# An antibody Fv against a bacterial translation initiation inhibitor

How does an antibody hold a surface made largely of charged side chains and glycine-rich loop, with only scattered hydrophobic groups? This site on a bacterial translation initiation inhibitor poses that problem, since any polar group the binder buries gives up water and needs a new partner. All structures and mutation effects here are computed rather than measured.

The target is: MKPKSIHTPNAPQAIGPYSQAICFGDLIFTSGSIALQANGEFVQGGIKEQSEQVMQNLQAVLEASGSGLEYVLKTTCFLADMGDFAVFNEIYAKAFGTHKPARSTIAVKSLPKDALVEVEVIATKKVDSSS

The starting Fv is: VH: EVQLQESGPSLVKPSQTLSLTCSVTGDSVSDLRLSWIRKFPGNKLEYMGYINTMGSTLYHPSLKSRISITRDTSKNQHYLQLSSVTTEDTATYYCANIRKNYWGEGTLVTVSA VL: DIVLTQSPATLSVTPGDSVSLSCRASQSISTQLHWYQQKSHESPRLLIKYAKTLESGIPSRFSGSGSGTDFTLSINSVETEDFGMYFCQQRYTAPYTFGGGTKLEIK

Predicted structure:
């Protein structure tokens, strides 16, 4: 069984040696998402605006993978400064609703493109509603 | 060590364009978000806007029609232009990287006939 | 725009007094509030980040508290070097804004 690459125009394009996500069986592994828009422009603003865009990007990639935010198993969250955690956490919680994936959150020295936040997820594909 | 230094004219006439330079040493302007902040004579501070590491800008809405923030990576310089100035634009102008807490020394610009 | 209202505008004290400076935001900004000191002829100096975290190199007599809309900077036993302007700033959402400042002056 070979992994399958995922591509969607509804999320930022992969511009290097990576895929937006990889599927292996029912598992989906996304690349880390920063606050780029699908057209390649970086979101202006602070942690609120950037977190919102990151969650939108993950939703788009997951939907293209046959999944959704409600099927996320694990998130890994990288912040440029832990002082942004409270605002990030509010946006994160809103995006997941009642779903509570396993999570790690850490602060890092720097992120690509001067980003304040980067998130990657591991998810599973949606169950077939006809089964 | 990162250092920021503002330079430009100290006197500008009304209706002209205020042009300031921020010279950066110890890091590249392509690796720093660089902001302009000004302090008015009454000790009020205004965050004017920034240019991020990708070259995209964000401006205070009240200044959007008059402000331009740019950079030159070959000269390692960051620029502010503010058009159609009035005496209300008299202020001390700072360049800064707010996240890393780097500030220039500031330069006073007086707008007077 | 998020308006930050600082009070009092001026605070006259004697060295050794303990003081509190207020900053009120026009809407919740969570903990995304920062405090700066500015003395005459100097650049702003960051004191407190994210409402309560002391910046490296800042004396422990400075402390910050609050969340949401109401924030306080406290100085325990003011020293002569502490006189000057104090500003709060929010970076919760653009445009980033400053308060009007509090002048701490010698009585």
């Amino acid at each position: 069984m070979k992994p399958k690459s995922i591509h969607t125009p509804n999320a930022p394009q992969a511009i290097g040696p990576y895929s937006q996500a990889i599927c292996f069986g029912d598992l989906i592994f996304t690349s880390g998402s920063i606050a780029l828009q699908a057209n390649g422009e970086f979101v202006q603003g602070g942690i609120k605006e950037q977190s919102e865009q990151v969650m939108q990007n993950l939703q788009a990639v997951l939907e293209a993978s046959g999944s959704g935010l409600e099927y996320v198993l694990k998130t890994t969250c990288f912040l440029a400064d832990m002082g942004d955690f409270a605002v990030f956490n509010e946006i994160y919680a809103k995006a997941f609703g009642t779903h509570k994936p396993a999570r790690s959150t850490i602060a890092v020295k720097s992120l690509p493109k001067d980003a304040l936040v980067e998130v990657e997820v591991i998810a599973t594909k949606k169950v077939d509603s006809s089964s | 060590e990162v250092q920021l230094q503002e330079s430009g004219p100290s006197l500008v006439k009304p209706s002209q364009t205020l042009s300031l330079t921020c010279s950066v040493t110890g890091d590249s302007v392509s690796d720093l978000r660089l902001s302009w902040i000004r302090k008015f004579p009454g000790n009020k501070l205004e965050y004017m806007g920034y240019i991020n590491t990708m070259g995209s800008t964000l401006y205070h809405p009240s200044l959007k029609s008059r402000i331009s923030i740019t950079r030159d990576t070959s000269k390692n310089q960051h620029y502010l232009q503010l058009s159609s100035v009035t005496t209300e634009d008299t202020a001390t102008y700072y360049c800064a990287n707010i996240r890393k807490n780097y500030w220039g020394e500031g330069t006073l610009v007086t707008v007077s006939a | 725009d998020i308006v930050l209202t600082q009070s009092p505008a001026t605070l006259s004290v004697t060295p050794g007094d303990s003081v509190s400076l207020s900053c009120r935001a026009s809407q919740s900004i969570s903990t995304q509030l920062h405090w700066y000191q500015q003395k005459s002829h100097e650049s702003p100096r960051l004191l407190i980040k994210y409402a309560k975290t002391l910046e490296s190199g800042i004396p422990s007599r400075f402390s910050g508290s609050g969340s949401g809309t109401d924030f306080t900077l406290s100085i325990n036993s003011v020293e002569t070097e502490d006189f000057g302007m104090y500003f709060c700033q929010q970076r919760y959402t653009a445009p980033y804004t400053f308060g009007g400042g509090t002048k701490l002056e010698i009585k």

Binder residues carry H: or L: for the heavy or light chain, and target residues have no prefix. Numbering is sequential along each chain. Each mutant is built on, and compared with, the best design so far, called the current lead.

## CDR-H3 and the light-chain tyrosines

Is a mutant with N to L at position H:52, R to K at H:99, Y to N at L:92 and Y to L at L:96 a weaker or stronger partner? Far weaker, the prediction says, and no reliable complex emerges. At the start, H:R99 forms a salt bridge and a backbone hydrogen bond with D114 and lies against L116. L:Y92 rests on K48 and V87, L:Y96 hydrogen-bonds to the G46 backbone, and H:N52 only grazes the target. Any of the four mutations could contribute.

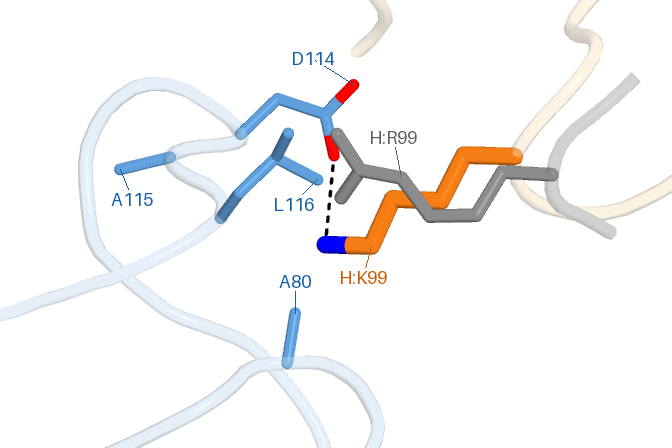
R to K at H:99 near A80, D114, A115 and L116, with the old side chain gray, the new one orange and the target blue. These views use one predicted model apiece and draw its polar contacts as dashes; the discussion ignores those that don't recur across predictions.

True or false: would Y to L at position L:50 outperform the current lead? False, it is predicted to fall far short, with no trustworthy binding arrangement. L:Y50 lies against D81 and G83. Leucine has neither a flat ring nor a hydroxyl, which probably makes it a poor cover for this polar patch.

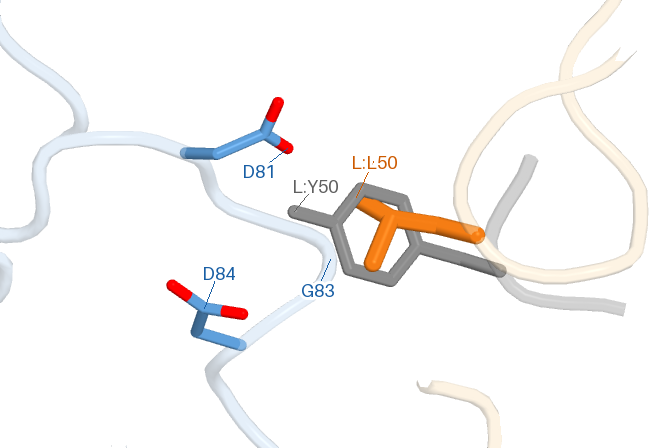
Y to L at L:50, shown with D81, G83 and D84.

## CDR-H2 and the surrounding loops

Does S to Q at position H:56 leave binding increased, decreased or unchanged? Increased, by prediction, and this mutant becomes the current lead. Serine only brushes Q44, whereas glutamine lies against E41 and F42 and hydrogen-bonds to the F42 backbone. Its extra reach seems to be what helps. Elsewhere, L:Y50 gains contact with D84, while H:R33 loses its salt bridge to D114.

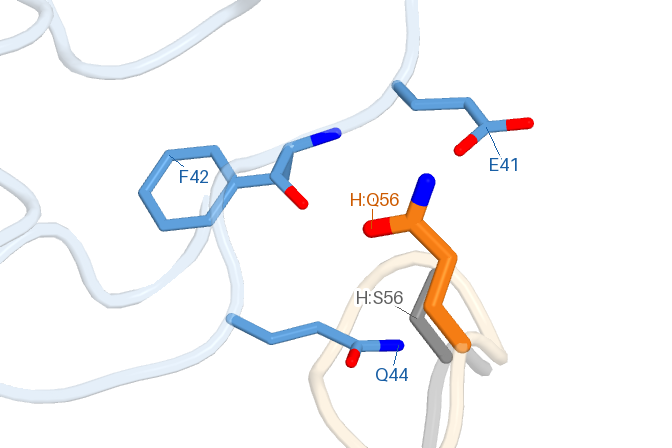
S to Q at H:56, beside E41, F42 and Q44.

Consider R to W at position H:99 with Y to S at L:96. Does the pair raise, lower or preserve binding? It lowers predicted binding. Tryptophan replaces arginine's hold on D114 and L116 with no lasting contact, and serine loses tyrosine's faint touch on G45 and G46. The missing charge is a plausible cause, though the two mutations cannot be separated.

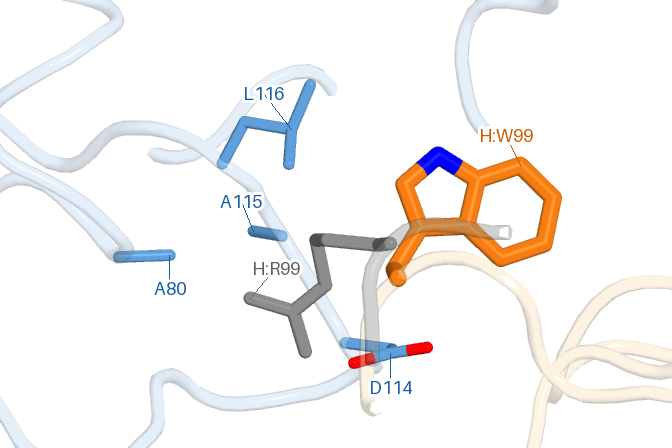
R to W at H:99, with A80, D114, A115 and L116.

Would R to Y at position H:99 with Y to K at L:50 impair recognition? Yes, severely in the prediction, which finds no convincing complex. The pair removes both the arginine on D114 and the ring over D81, G83 and D84. Offering a lysine to that acidic patch does not rescue the combination.

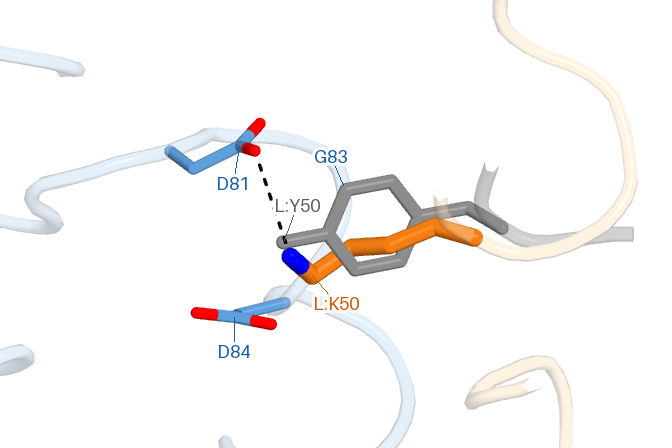
Y to K at L:50, near D81, G83 and D84.

Does Q to D at position H:56 make a weaker or stronger partner? Weaker, the modelling suggests. Aspartate loses the packing and the F42 backbone bond, merely skimming F42, Q44 and K113. Its shorter reach and negative charge near E41 probably both count against it, despite new polar contacts elsewhere.

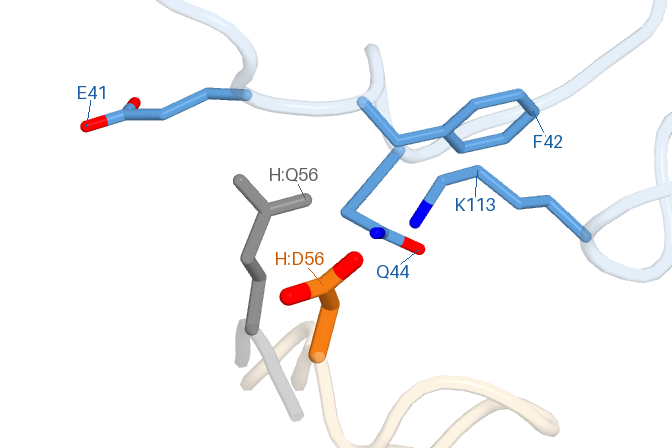
Q to D at H:56, among E41, F42, Q44 and K113.

True or false: would T to Q at position H:53 with Y to R at L:92 beat the current lead? False, predicted binding is far poorer, and the complex cannot be placed with confidence. H:T53 hydrogen-bonds to the K113 backbone and touches D114, while L:Y92 covers K48 and V87. Glutamine may crowd its site or arginine may repel K48, but neither is tested alone.

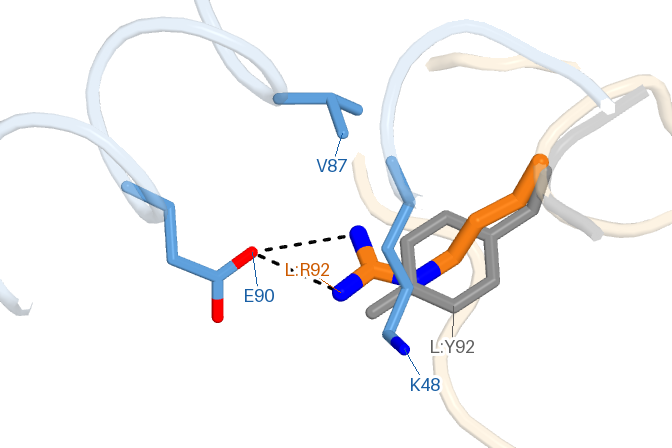
Y to R at L:92, alongside K48, V87 and E90.

## CDR-H1 and the light-chain edge

With L to W at position H:34, is binding increased, decreased or unchanged? The computed binding is increased, and the mutation is kept. Neither residue makes steady contact with the target, so contacts do not explain the gain. Tryptophan may support the loop from within the domain.

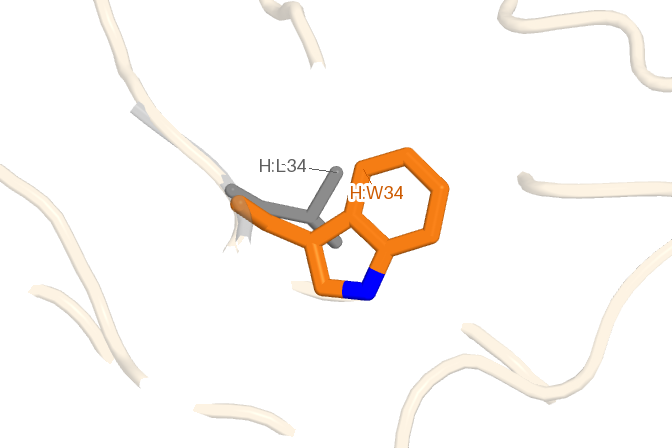
L to W at H:34, with no target residue close enough to draw.

Take S to T at position H:30, D to N at H:31, L to R at H:32 and I to L at H:98. Do they raise, lower or preserve binding? They raise it in the prediction, and all four enter the current lead. Positions H:31 and H:32 only graze D114 before and after, and the other two make no lasting contact. Removing a negative charge and adding a positive one near D114 may help, but no single mutation can take the credit.

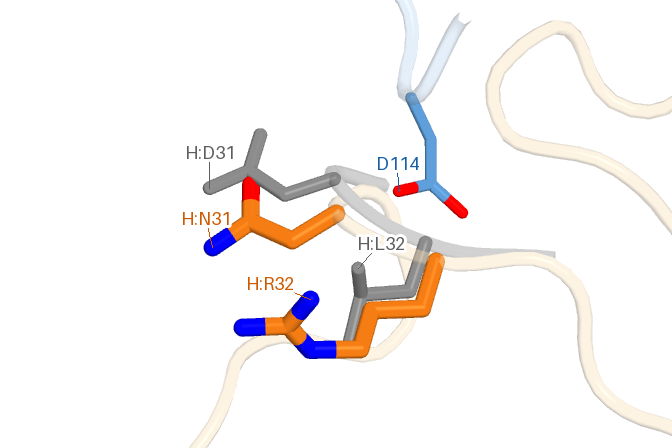
L to R at H:32 and D to N at H:31, near D114.

Would T to N at position L:31 with Y to F at L:92 impair recognition? No, recognition is expected to improve, and both are carried forward. Threonine only brushes G83 and A86, while asparagine hydrogen-bonds to the G83 backbone. Phenylalanine keeps the packing on K48 and V87, suggesting that the hydroxyl is dispensable. L:K49 also gains a salt bridge to D81, while L:T93 loses its bond to E49. The gain belongs to the pair.

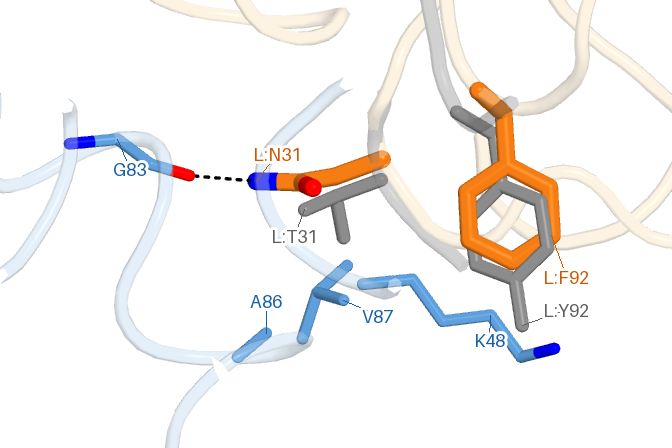
Y to F at L:92 and T to N at L:31, with K48, G83, A86 and V87.

## CDR-H2 and CDR-L3

Is a mutant with Q to N at position H:56, K to T at L:52, E to V at L:55 and Y to F at L:96 weaker or stronger? Weaker, as modelled. Asparagine, one carbon shorter than glutamine, loses the packing on E41 and F42 and the backbone bond. L:F96 settles against G45, and the other two positions stay clear of the target. The result fits a need for reach at H:56, without isolating it.

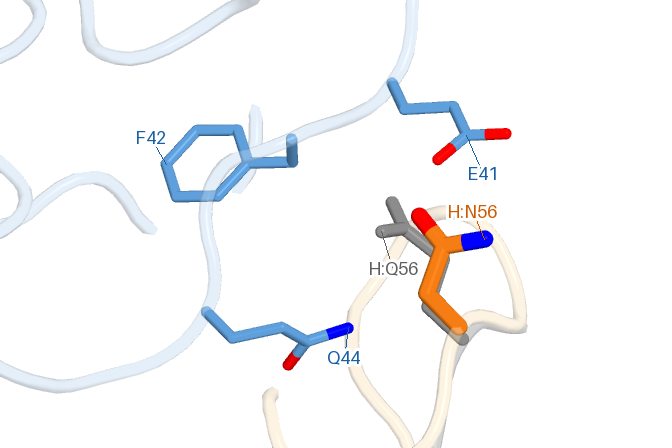
Q to N at H:56, next to E41, F42 and Q44.

True or false: would Y to E at position L:96 outperform the current lead? False, it is predicted to underperform. Tyrosine only skims G45 and G46, and glutamate makes no steady contact. However, H:R99 switches its salt bridge from D114 to D84, so the new charge may disturb the neighbouring network.

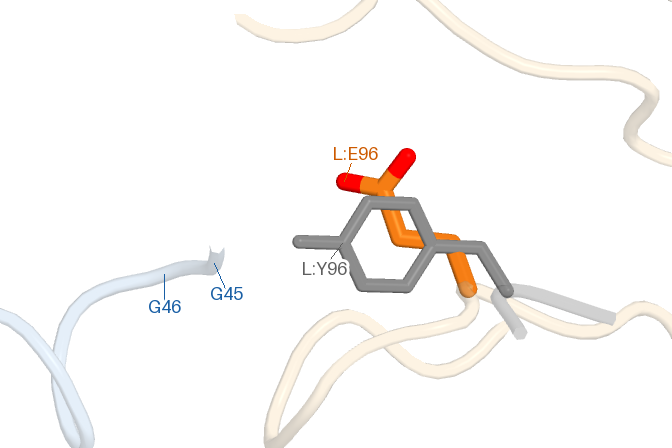
Y to E at L:96, near G45 and G46.

Is binding increased, decreased or unchanged by T to W at position H:53? Sharply decreased, according to the prediction. Tryptophan keeps the K113 backbone bond and reaches L36 and F42, but gives up D114. Meanwhile H:M54 loses L36 and K113 and moves against E41. The contacts alone hardly explain so large a drop, though the bulky ring may be displacing a well-seated neighbour.

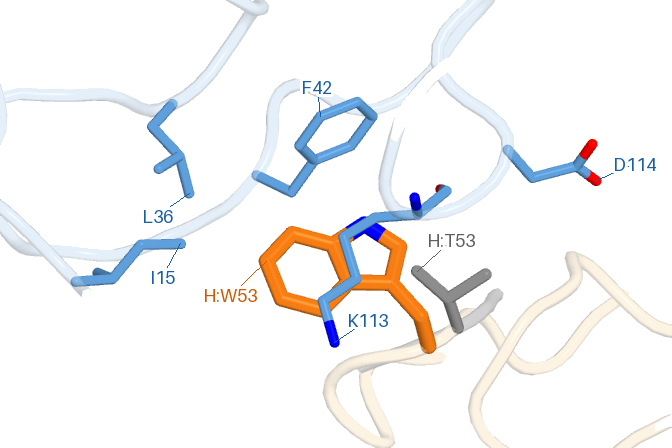
T to W at H:53, amid I15, L36, F42, K113 and D114.

Consider L to Y at position H:58. Does it raise, lower or preserve binding? It roughly preserves predicted binding, so leucine stays. Leucine rests against Q44 and tyrosine only grazes it, suggesting that this contact contributes little.

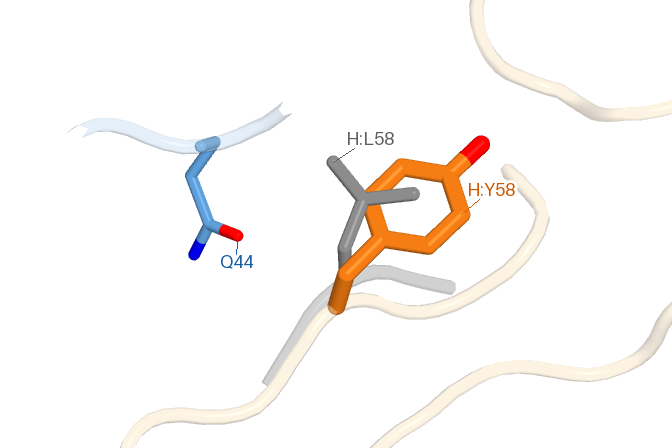
L to Y at H:58, beside Q44.

## The loops facing D114

Would T to S at position H:57 with R to I at H:99 impair recognition? Yes, the predicted loss is large. Isoleucine still touches L116 but cannot form the D114 salt bridge. With serine, the backbone hydrogen bond from H:57 to Q44 also disappears, and packing thins at H:M54, H:Q56 and L:F92. Either mutation could be responsible.

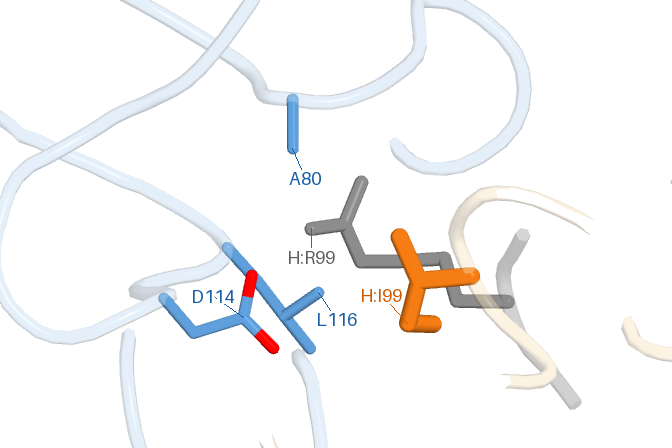
R to I at H:99, shown with A80, D114 and L116.

Does R to G at position H:32 give a weaker or stronger partner? Weaker, the computation indicates. In the current lead, H:R32 now forms a salt bridge with D114, which glycine cannot supply. H:R33 and H:T53 also lose their hold on the K113–D114 segment, so added loop flexibility may compound the missing charge.

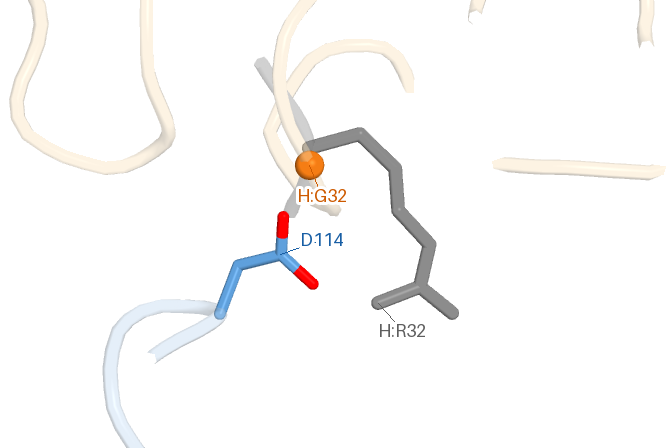
R to G at H:32, near D114.

True or false: would T to I at position H:53, R to A at H:99, K to H at L:49 and F to Y at L:92 beat the current lead? False, the mutant is predicted to trail far behind. Isoleucine keeps its packing but loses the K113 backbone bond, while alanine and histidine give up the salt bridges to D114 and D81. L:Y92 packs as phenylalanine does, so the polar losses are the likelier cause.

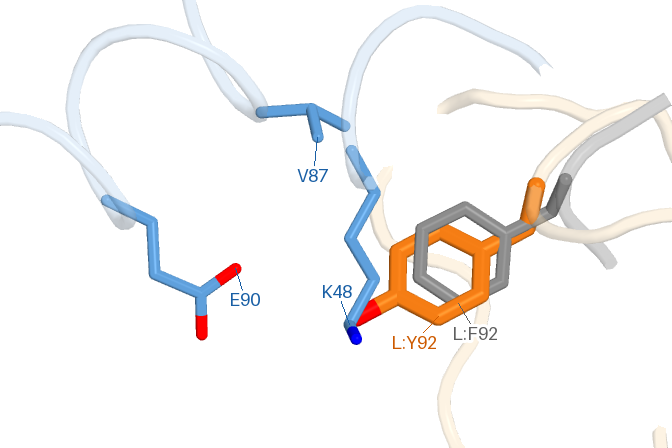
F to Y at L:92, with K48, V87 and E90.

## What this target wants

The best design carries H:T30, H:N31, H:R32, H:W34, H:Q56, H:L98, L:N31 and L:F92, and is predicted to bind far better than the start.

Its sequence is: VH: EVQLQESGPSLVKPSQTLSLTCSVTGDSVTNRRWSWIRKFPGNKLEYMGYINTMGQTLYHPSLKSRISITRDTSKNQHYLQLSSVTTEDTATYYCANLRKNYWGEGTLVTVSA VL: DIVLTQSPATLSVTPGDSVSLSCRASQSISNQLHWYQQKSHESPRLLIKYAKTLESGIPSRFSGSGSGTDFTLSINSVETEDFGMYFCQQRFTAPYTFGGGTKLEIK

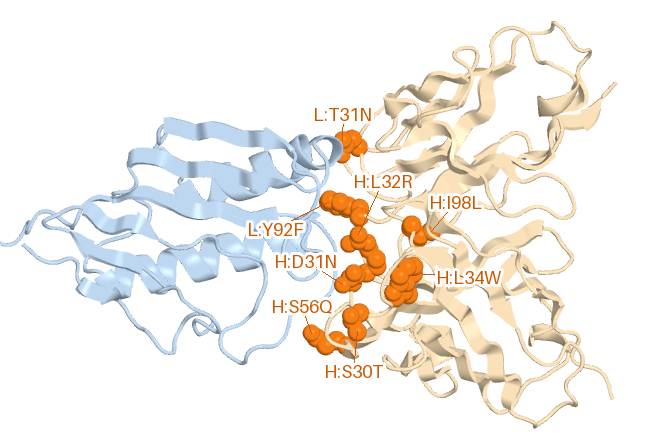
The final complex, with the target pale blue, the binder pale orange and side chains that differ from the start as orange spheres.

The predictions favor positive charge around D114, supplied by H:R32 and H:R99. Every mutant replacing H:R99 does worse, although each carries other mutations too.

Along the target's loops, they favor polar side chains sized to meet the backbone: a long, neutral H:Q56 at F42, a compact H:T53 at K113 and, less certainly, L:N31 at G83. H:R33, H:Y50 and H:M54 also contact these loops but are never varied.

They favor aromatic rings at L:50, over D81, G83 and D84, and at L:92, over K48 and V87. Tryptophan is preferred at H:34, away from the target, while H:58 accepts leucine or tyrosine.

The modelled results argue against great bulk at H:53, leucine at L:50, glycine at H:32, and acidic side chains at H:56 or L:96.